The starting design was a 68-residue helical minibinder, modelled against a VOC family protein from Mycobacteriales.

Target sequence: MSYTGFGRSNAGVFQLAYVVPDLDAAIDTWVTQHGVGPWFTMTGFSGIEPVYRGEKTTASISVAMAFSGTMCLELIATEDNQPSVWKDHIDQHGYGFHHFGKLTTEFDAEVARYASHGHELVYQTTIPAGGRLGFIDTTKILPGYQELIEVTEATDPMFTQLYAAALTWDGKDPVRPIG

Starting binder sequence: REFDEGLIQSHIKELEELIPSVTPELRIEMEGIKEALEEHISMSRNGMPNILTFDEIVDLFKKFVAMA

Co-folded model of the target and the binder:
Amino acid sequence: MSYTGFGRSNAGVFQLAYVVPDLDAAIDTWVTQHGVGPWFTMTGFSGIEPVYRGEKTTASISVAMAFSGTMCLELIATEDNQPSVWKDHIDQHGYGFHHFGKLTTEFDAEVARYASHGHELVYQTTIPAGGRLGFIDTTKILPGYQELIEVTEATDPMFTQLYAAALTWDGKDPVRPIG
Amino acid sequence: REFDEGLIQSHIKELEELIPSVTPELRIEMEGIKEALEEHISMSRNGMPNILTFDEIVDLFKKFVAMA
Repeated sequence: MSYTGFGRSNAGVFQLAYVVPDLDAAIDTWVTQHGVGPWFTMTGFSGIEPVYRGEKTTASISVAMAFSGTMCLELIATEDNQPSVWKDHIDQHGYGFHHFGKLTTEFDAEVARYASHGHELVYQTTIPAGGRLGFIDTTKILPGYQELIEVTEATDPMFTQLYAAALTWDGKDPVRPIG
Repeated sequence: REFDEGLIQSHIKELEELIPSVTPELRIEMEGIKEALEEHISMSRNGMPNILTFDEIVDLFKKFVAMA
């Protein structure tokens, strides 16, 4: 089954992500106002050898993810003031919508395809479990970046399990740290 | 609380038996739960961490079946 299936053979955009000033408050809003959960959280995310606009970065973020149906919602708070695709966005545009997320089995080809349309890869890192994350700067034509998430044996199961948790969520334990 | 692949496999089989007879909307959800169970087994066999623990995935299945 394809990584974007969740029972369907669709390989499109599946994630909407926001940068927020207070991760806990944003999660609480989504739980209490929108009925979306549970939220799986990570702190201290920077990946392996992250590069932003050609320079190594030490930027670190906190992340929370939850599914609403087949849509992955991601909330991001910066943990420092290091240059990054998140920090620079906040400085230029404030908090709010940050990126669309797309899973791909063809990371290099997708990067090349976006480049052929004039959209540069500006951030890349590797997840410790394997696979690359990359941000394509599409902000010149529409608000927000395009994140490419490389599918590996670890990434597809992660998203599938988050999706499954939302299908059966009874409202209890809305915040679930992951390591 | 030890991982029991046979239990997860029995749950997969239950879903496989139900899927042909349910509404298209429920079928999509059942296929998603089935995929999560299959991937849980695959990750466990390869020594890779799962987002959901064994207890959590079993609980998730039980809650889903009760709702259906």

The binder's second and third helices lay against a mostly helical stretch of the target, running from Ala154 to Asp170. In the loop between those two helices, binder Ile51 nestled among the target's Phe40, Met158, Leu162 and Ile178, while binder Asn50 and the backbones of Ile51 and Leu52 hydrogen bonded to target Gln161.

All structures and effects on binding described here were computed, not measured. Each candidate carried one swap and was compared with the parent, the best design up to that point.

## Candidate 1: E35A

Binder Glu35, in the second helix, rested on target Thr160, close to the like charge of Asp156. Swapping it for alanine was predicted to be harmless but no help, and the parent was kept. Ala35 touched target Gly5 instead. Any relief from charge repulsion may have been offset by the lost packing.

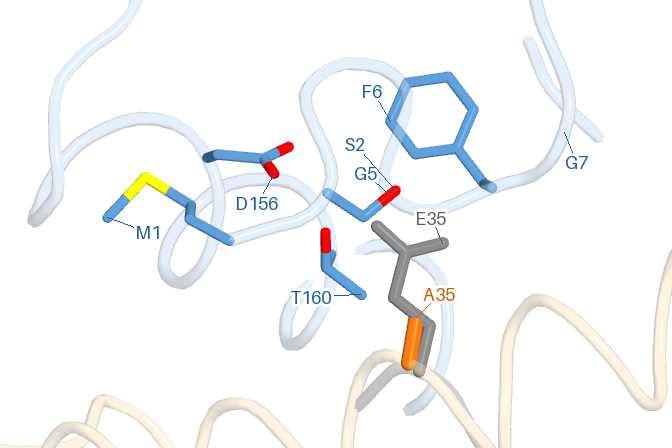
E35A near target Gly5, Asp156 and Thr160, with the old side chain gray, the new one orange and target residues blue. Each close-up shows one of several predicted models, with close polar atoms joined by dashes; the description keeps to bonds found in a majority of the models.

## Candidate 2: I33W

Tryptophan replaced binder Ile33, a second-helix residue lying against target Ala164 and Leu167. The candidate scored far below the parent and could not be placed reliably on the target. The broad indole ring probably needed more room than the space between the helices offered.

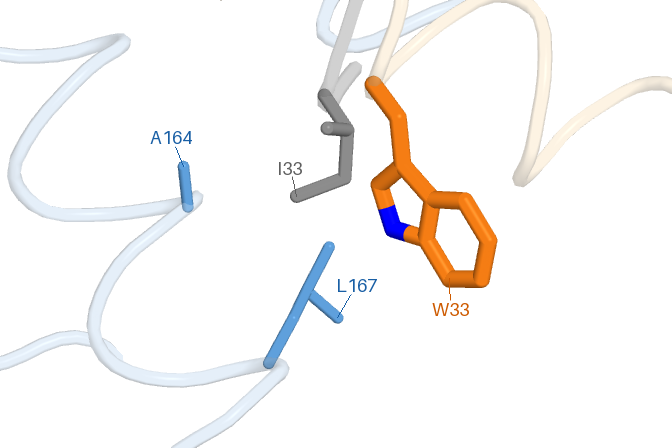
I33W laid onto the parent's pose, beside target Ala164 and Leu167.

## Candidate 3: L60F

In the third helix, binder Leu60 touched target Ala164 and Thr168. Phenylalanine here was predicted to be very harmful. No dependable model of the complex emerged, but a rigid, flat ring may fit poorly where a branched aliphatic chain sat, even though both are hydrophobic.

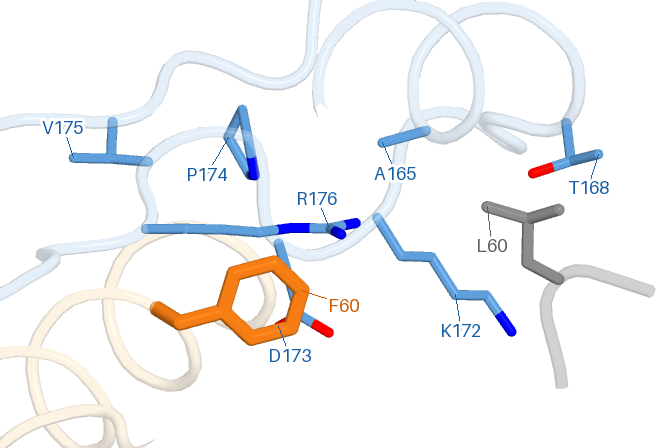
L60F superimposed on the parent's pose, with target Ala165, Thr168 and Lys172 through Arg176.

## Candidate 4: A36M

This swap put methionine in place of binder Ala36, which only grazed target Thr160, Gln161 and Ala164 from the second helix. It scored far below the parent, and its binding arrangement was uncertain. Light contact need not mean spare room: the small alanine may have been what let the helices approach closely.

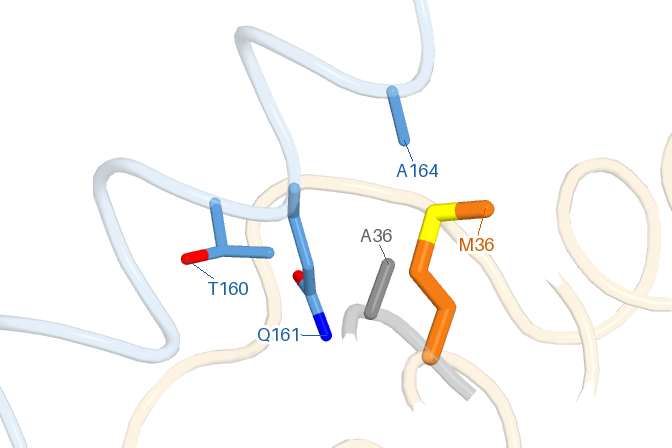
A36M among target Thr160, Gln161 and Ala164.

## Candidate 5: E29A

Binder Glu29, in the second helix, leaned on target Leu167. Shortening it to alanine was predicted to be strongly harmful and left no trustworthy pose. Charged side chains can pack through their methylene groups, and alanine was perhaps too short to reach this edge of the site.

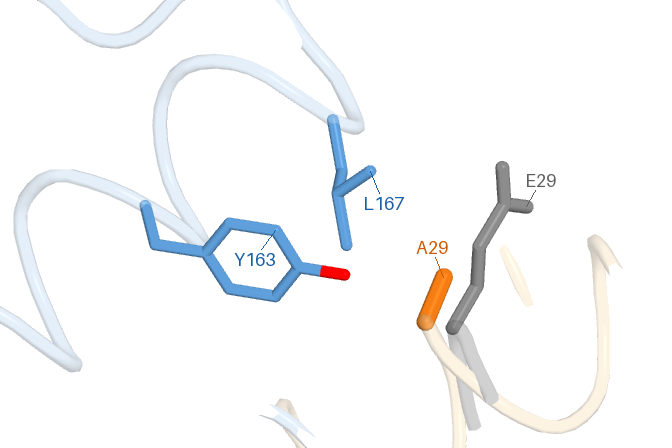
E29A overlaid on the parent's pose, near target Tyr163 and Leu167.

## Candidate 6: M43G

Toward the other end of that helix, binder Met43 covered target Ala154 and Pro157. With glycine there, the design scored far below the parent and had no well-defined position on the target. Glycine removes the side chain and also tends to loosen a helix, so either effect could have contributed.

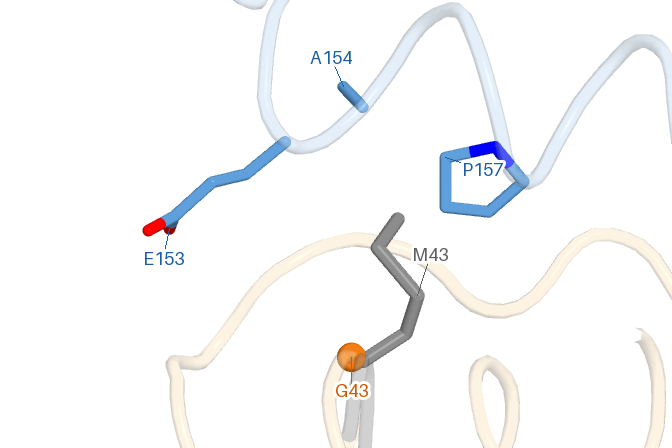
M43G laid onto the parent's pose, facing target Glu153, Ala154 and Pro157.

## Candidate 7: L52M

Binder Leu52, in the loop, contacted target Phe40 and Gln161 and bonded to the latter through its backbone. The swap to methionine was predicted to be very harmful. Without a reliable pose the cause remained unclear, although leucine's branched shape may have steadied the loop better than a flexible, linear chain could.

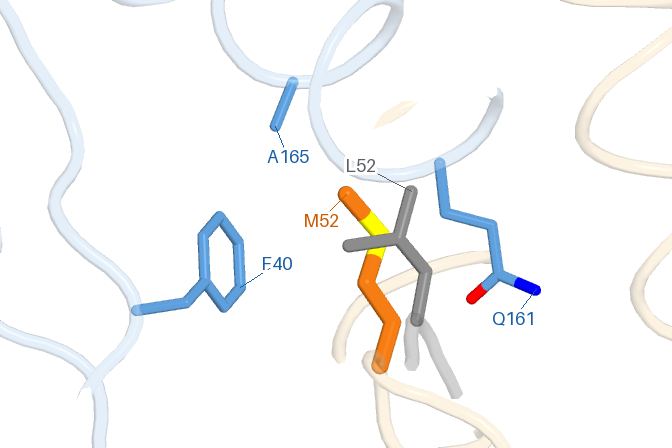
L52M with target Phe40, Gln161 and Ala165.

## Candidate 8: L60Y

Tyrosine took the place of binder Leu60, against target Ala164 and Thr168. This candidate scored far below the parent, with no convincing placement on the target. Taken with the phenylalanine result, it suggested that an aromatic ring was too bulky here, with or without a hydroxyl.

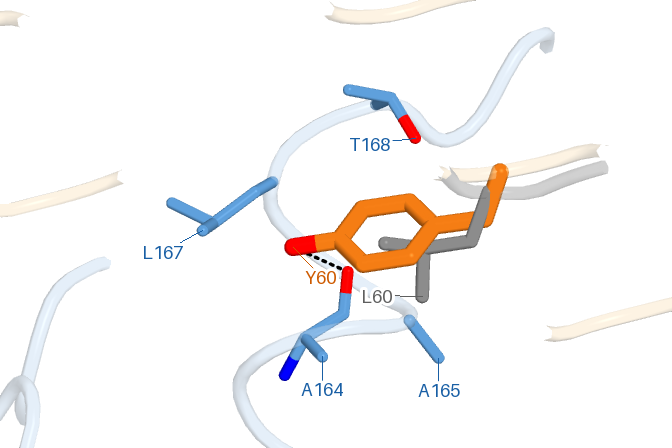
L60Y beside target Ala164, Ala165, Leu167 and Thr168.

## Candidate 9: E39S

Binder Glu39, in the second helix, lay over target Pro157 and Thr160 and hydrogen bonded to Thr160, with the acidic Asp156 nearby. The serine variant scored far above the parent, and E39S was carried forward. Ser39 kept the Pro157 contact and formed a hydrogen bond to target Gln161. The gain plausibly came from some mix of a closer fit, the new bond and reduced repulsion from Asp156.

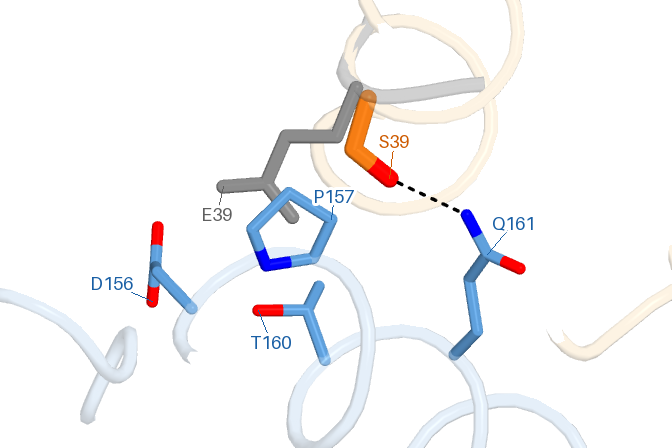
E39S with target Asp156, Pro157, Thr160 and Gln161.

## Candidate 10: I33S

On the new parent, serine replaced binder Ile33, the neighbor of target Ala164 and Leu167. The swap was predicted to be highly harmful. Ser33 scarcely reached Leu167, and the binder also lost the contacts of Glu29 with target Leu167, Leu52 with Phe40, and Lys63 with Asp170. New contacts elsewhere, including binder Met48 on target Ala129, suggested that the binder had shifted once its hydrophobic support was gone.

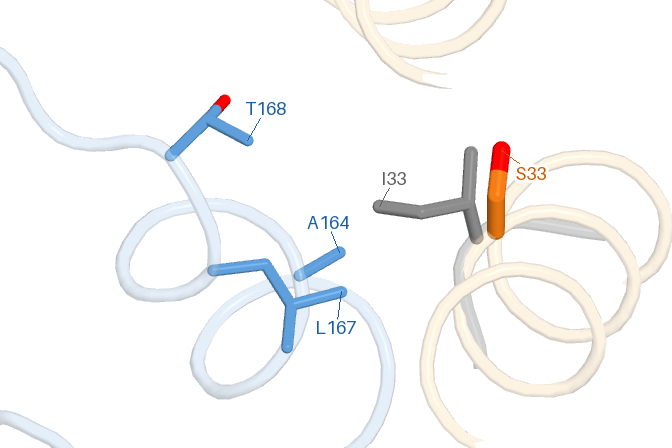
I33S near target Ala164, Leu167 and Thr168.

## Candidate 11: L60Q

Binder Leu60, still against target Ala164 and Thr168, was changed to glutamine, which is similar in size but polar. The candidate scored below the parent. Gln60 retained both contacts and added a hydrogen bond to the backbone of Ala164. That bond probably did not repay the cost of stripping water from the amide.

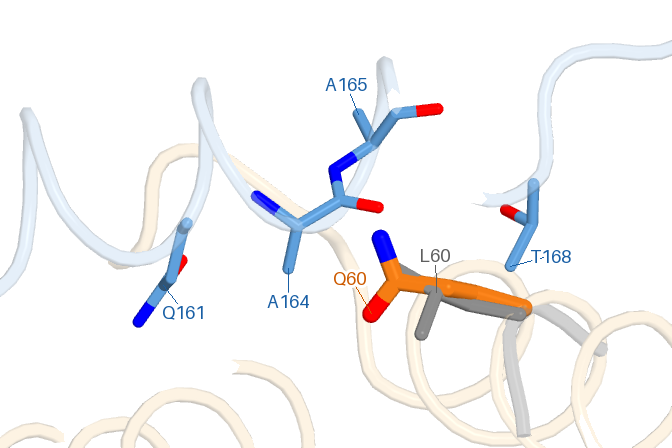
L60Q with target Gln161, Ala164, Ala165 and Thr168.

## Candidate 12: S39Y

Binder Ser39 touched target Pro157 and bonded to Gln161. Tyrosine in its place scored far below the parent. Tyr39 spread over target Asp156, Pro157 and Thr160 and hydrogen bonded to Asp156, but gave up the bond to Gln161. As with glutamate, broader contact seemed to be worth less than a small side chain that could engage Gln161.

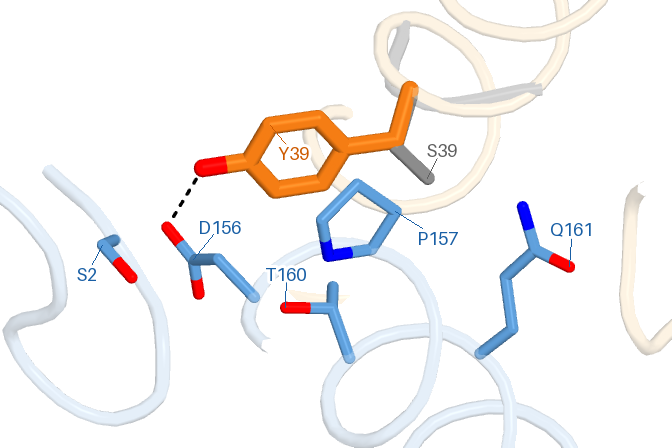
S39Y beside target Asp156, Pro157, Thr160 and Gln161.

## Candidate 13: F64V

Binder Phe64 rested on target Thr168 from the third helix. Valine here was predicted to be helpful, and F64V joined E39S in the parent. Val64 only brushed Thr168, while its neighbors rearranged: binder Leu60 traded Thr168 for target Ala165, binder Lys63 gained contact with Thr168, and binder Met67 lost it. Removing the ring may have let the helix settle more comfortably.

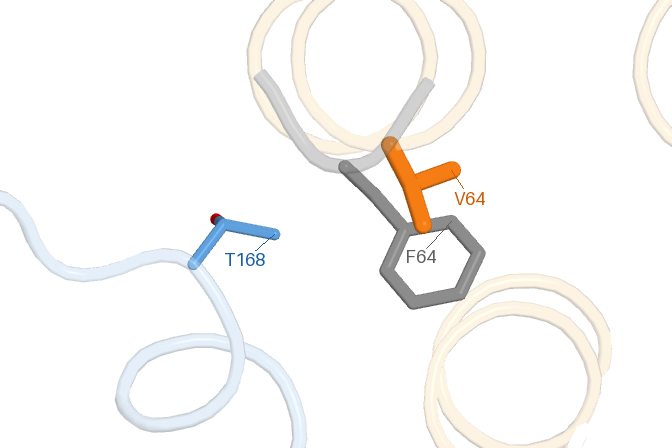
F64V next to target Thr168.

## Candidate 14: N50Q

In the loop, binder Asn50 hydrogen bonded to target Gln161. Glutamine, which carries the same amide one methylene farther out, scored far below the parent. The bond survived, and binder Ser39 and Ile51 gained contacts with target Thr160 and Gln161 respectively, but binder Met43 left target Ala154. Keeping the bond with a longer side chain may have displaced the nearby helix end.

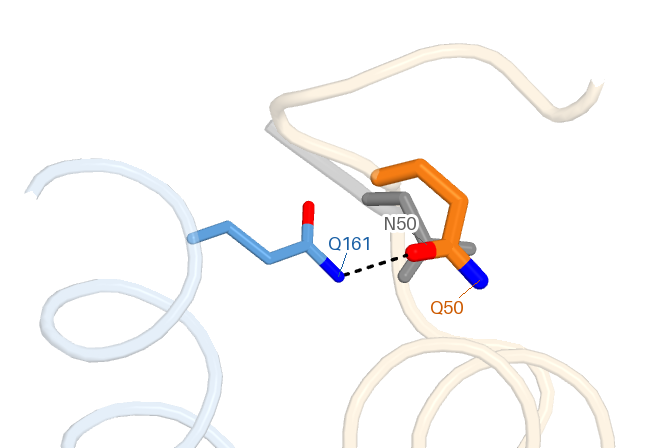
N50Q next to target Gln161.

## Candidate 15: E29K

By this stage binder Glu29 made only glancing contact with target Leu167. Reversing its charge with lysine was predicted to be helpful, so E29K was added to the parent. Lys29 lay along Leu167 and hydrogen bonded to its backbone. Binder Ala36, Ile51 and Met67 gained contacts with target Gln161, Leu162 and Thr168 respectively, while binder Ile33 drew away from Ala164 and Leu167. Lysine likely suited the site because its long stem can pack while its amine, unlike a carboxylate, can donate to a backbone carbonyl.

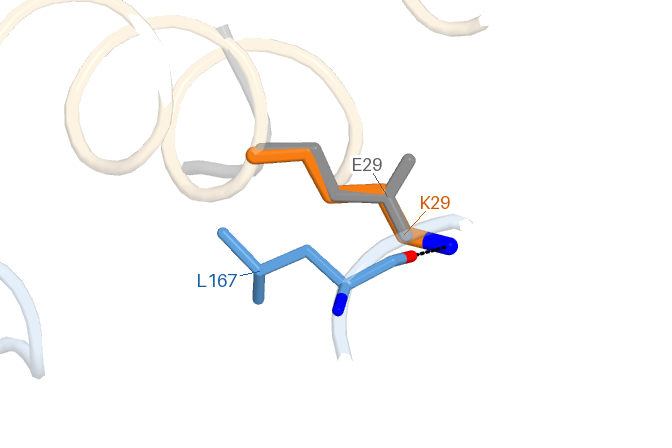
E29K beside target Leu167.

## Candidate 16: K29L

Leucine then replaced binder Lys29, which both touched target Leu167 and bonded to its backbone. The result scored below the parent. Leu29 hardly met Leu167 or Thr168, and binder Ala36, Ile51 and Val64 lost contact with target Gln161, Leu162 and Thr168 respectively. Hydrophobic character apparently could not substitute for length and a polar tip.

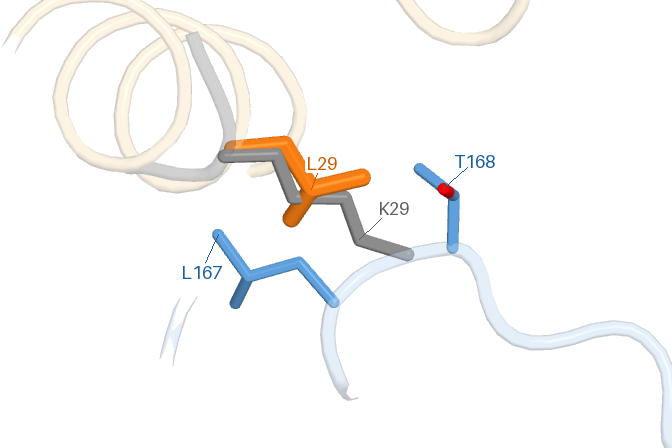
K29L near target Leu167 and Thr168.

## Candidate 17: K63S

Binder Lys63 contacted target Thr168 and formed a salt bridge with Asp170. Serine there scored about level with the parent, which was retained. Ser63 still touched Thr168, but the bridge was gone. Ion pairs at an interface rim often add little because water competes for both charges, and that may have applied here.

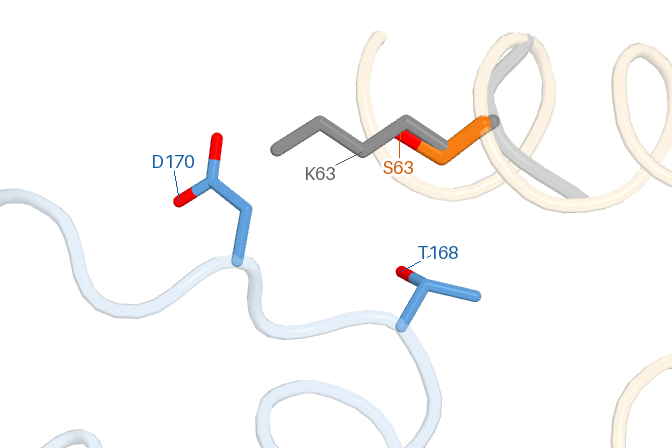
K63S with target Thr168 and Asp170.

## Candidate 18: N50T

Threonine replaced binder Asn50, a hydrogen-bond partner of target Gln161. The swap was predicted to be harmful. Thr50 lost the bond and only skimmed Gln161; binder Met48 picked up target Glu153, and binder Met43 again left Ala154. With glutamine seemingly too long and threonine too short, asparagine appeared to have the reach this position needed.

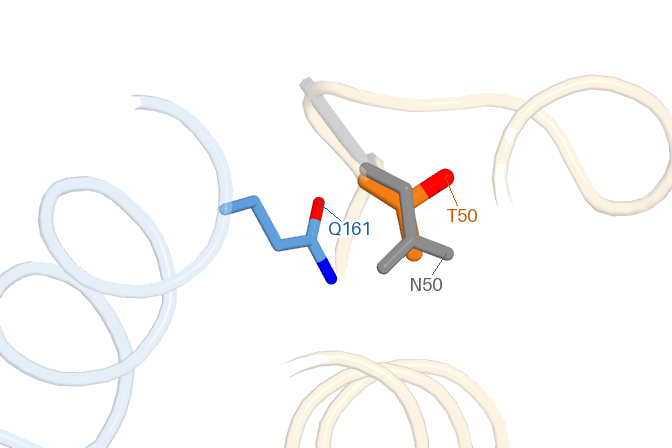
N50T beside target Gln161.

## The resulting design

The best design was candidate 15, which combined E29K, E39S and F64V. It scored far above the start, and its interface was predicted with confidence.

Final binder sequence: REFDEGLIQSHIKELEELIPSVTPELRIKMEGIKEALESHISMSRNGMPNILTFDEIVDLFKKVVAMA

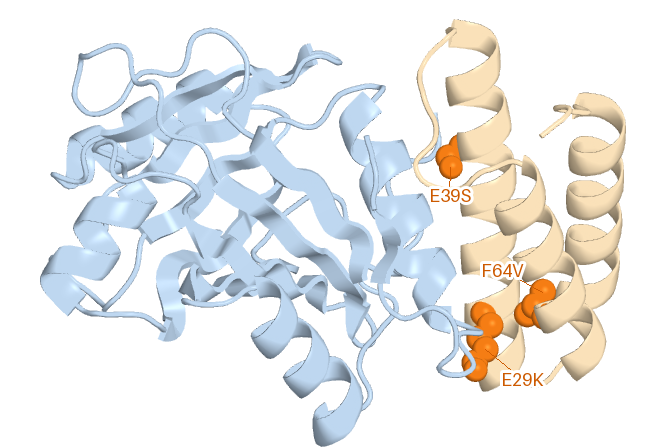
The whole final complex, with the target pale blue, the binder pale orange and the side chains that differ from the start as orange spheres.

## What the target wanted

The predictions favored a binder organized around target Gln161, with hydrogen bonds from a small serine at binder position 39, an asparagine at 50, and the backbones of 51 and 52. Hydrophobic contacts surrounded this polar center: binder Leu52 on target Phe40, Met43 on Ala154 and Pro157, and Leu60 on Ala164 and Ala165. Binder Ile51 occupied the target's nonpolar patch, although no swap tested it.

Near target Leu167 and Thr168, the models preferred a long hydrogen-bond donor, lysine, at binder position 29, and valine over phenylalanine at 64. Isoleucine outranked both a larger and a smaller residue at 33, though those comparisons preceded E29K. Binder Glu35 and Lys63 could each be shortened with little predicted effect.

The predictions disfavored added bulk at binder positions 33, 36 and 39, an acid at 39 near target Asp156, and aromatic rings or a polar amide at 60. They also argued against cutting back the side chains at 29 and 43, and against even conservative swaps at 50 and 52, where exact length and shape seemed to matter.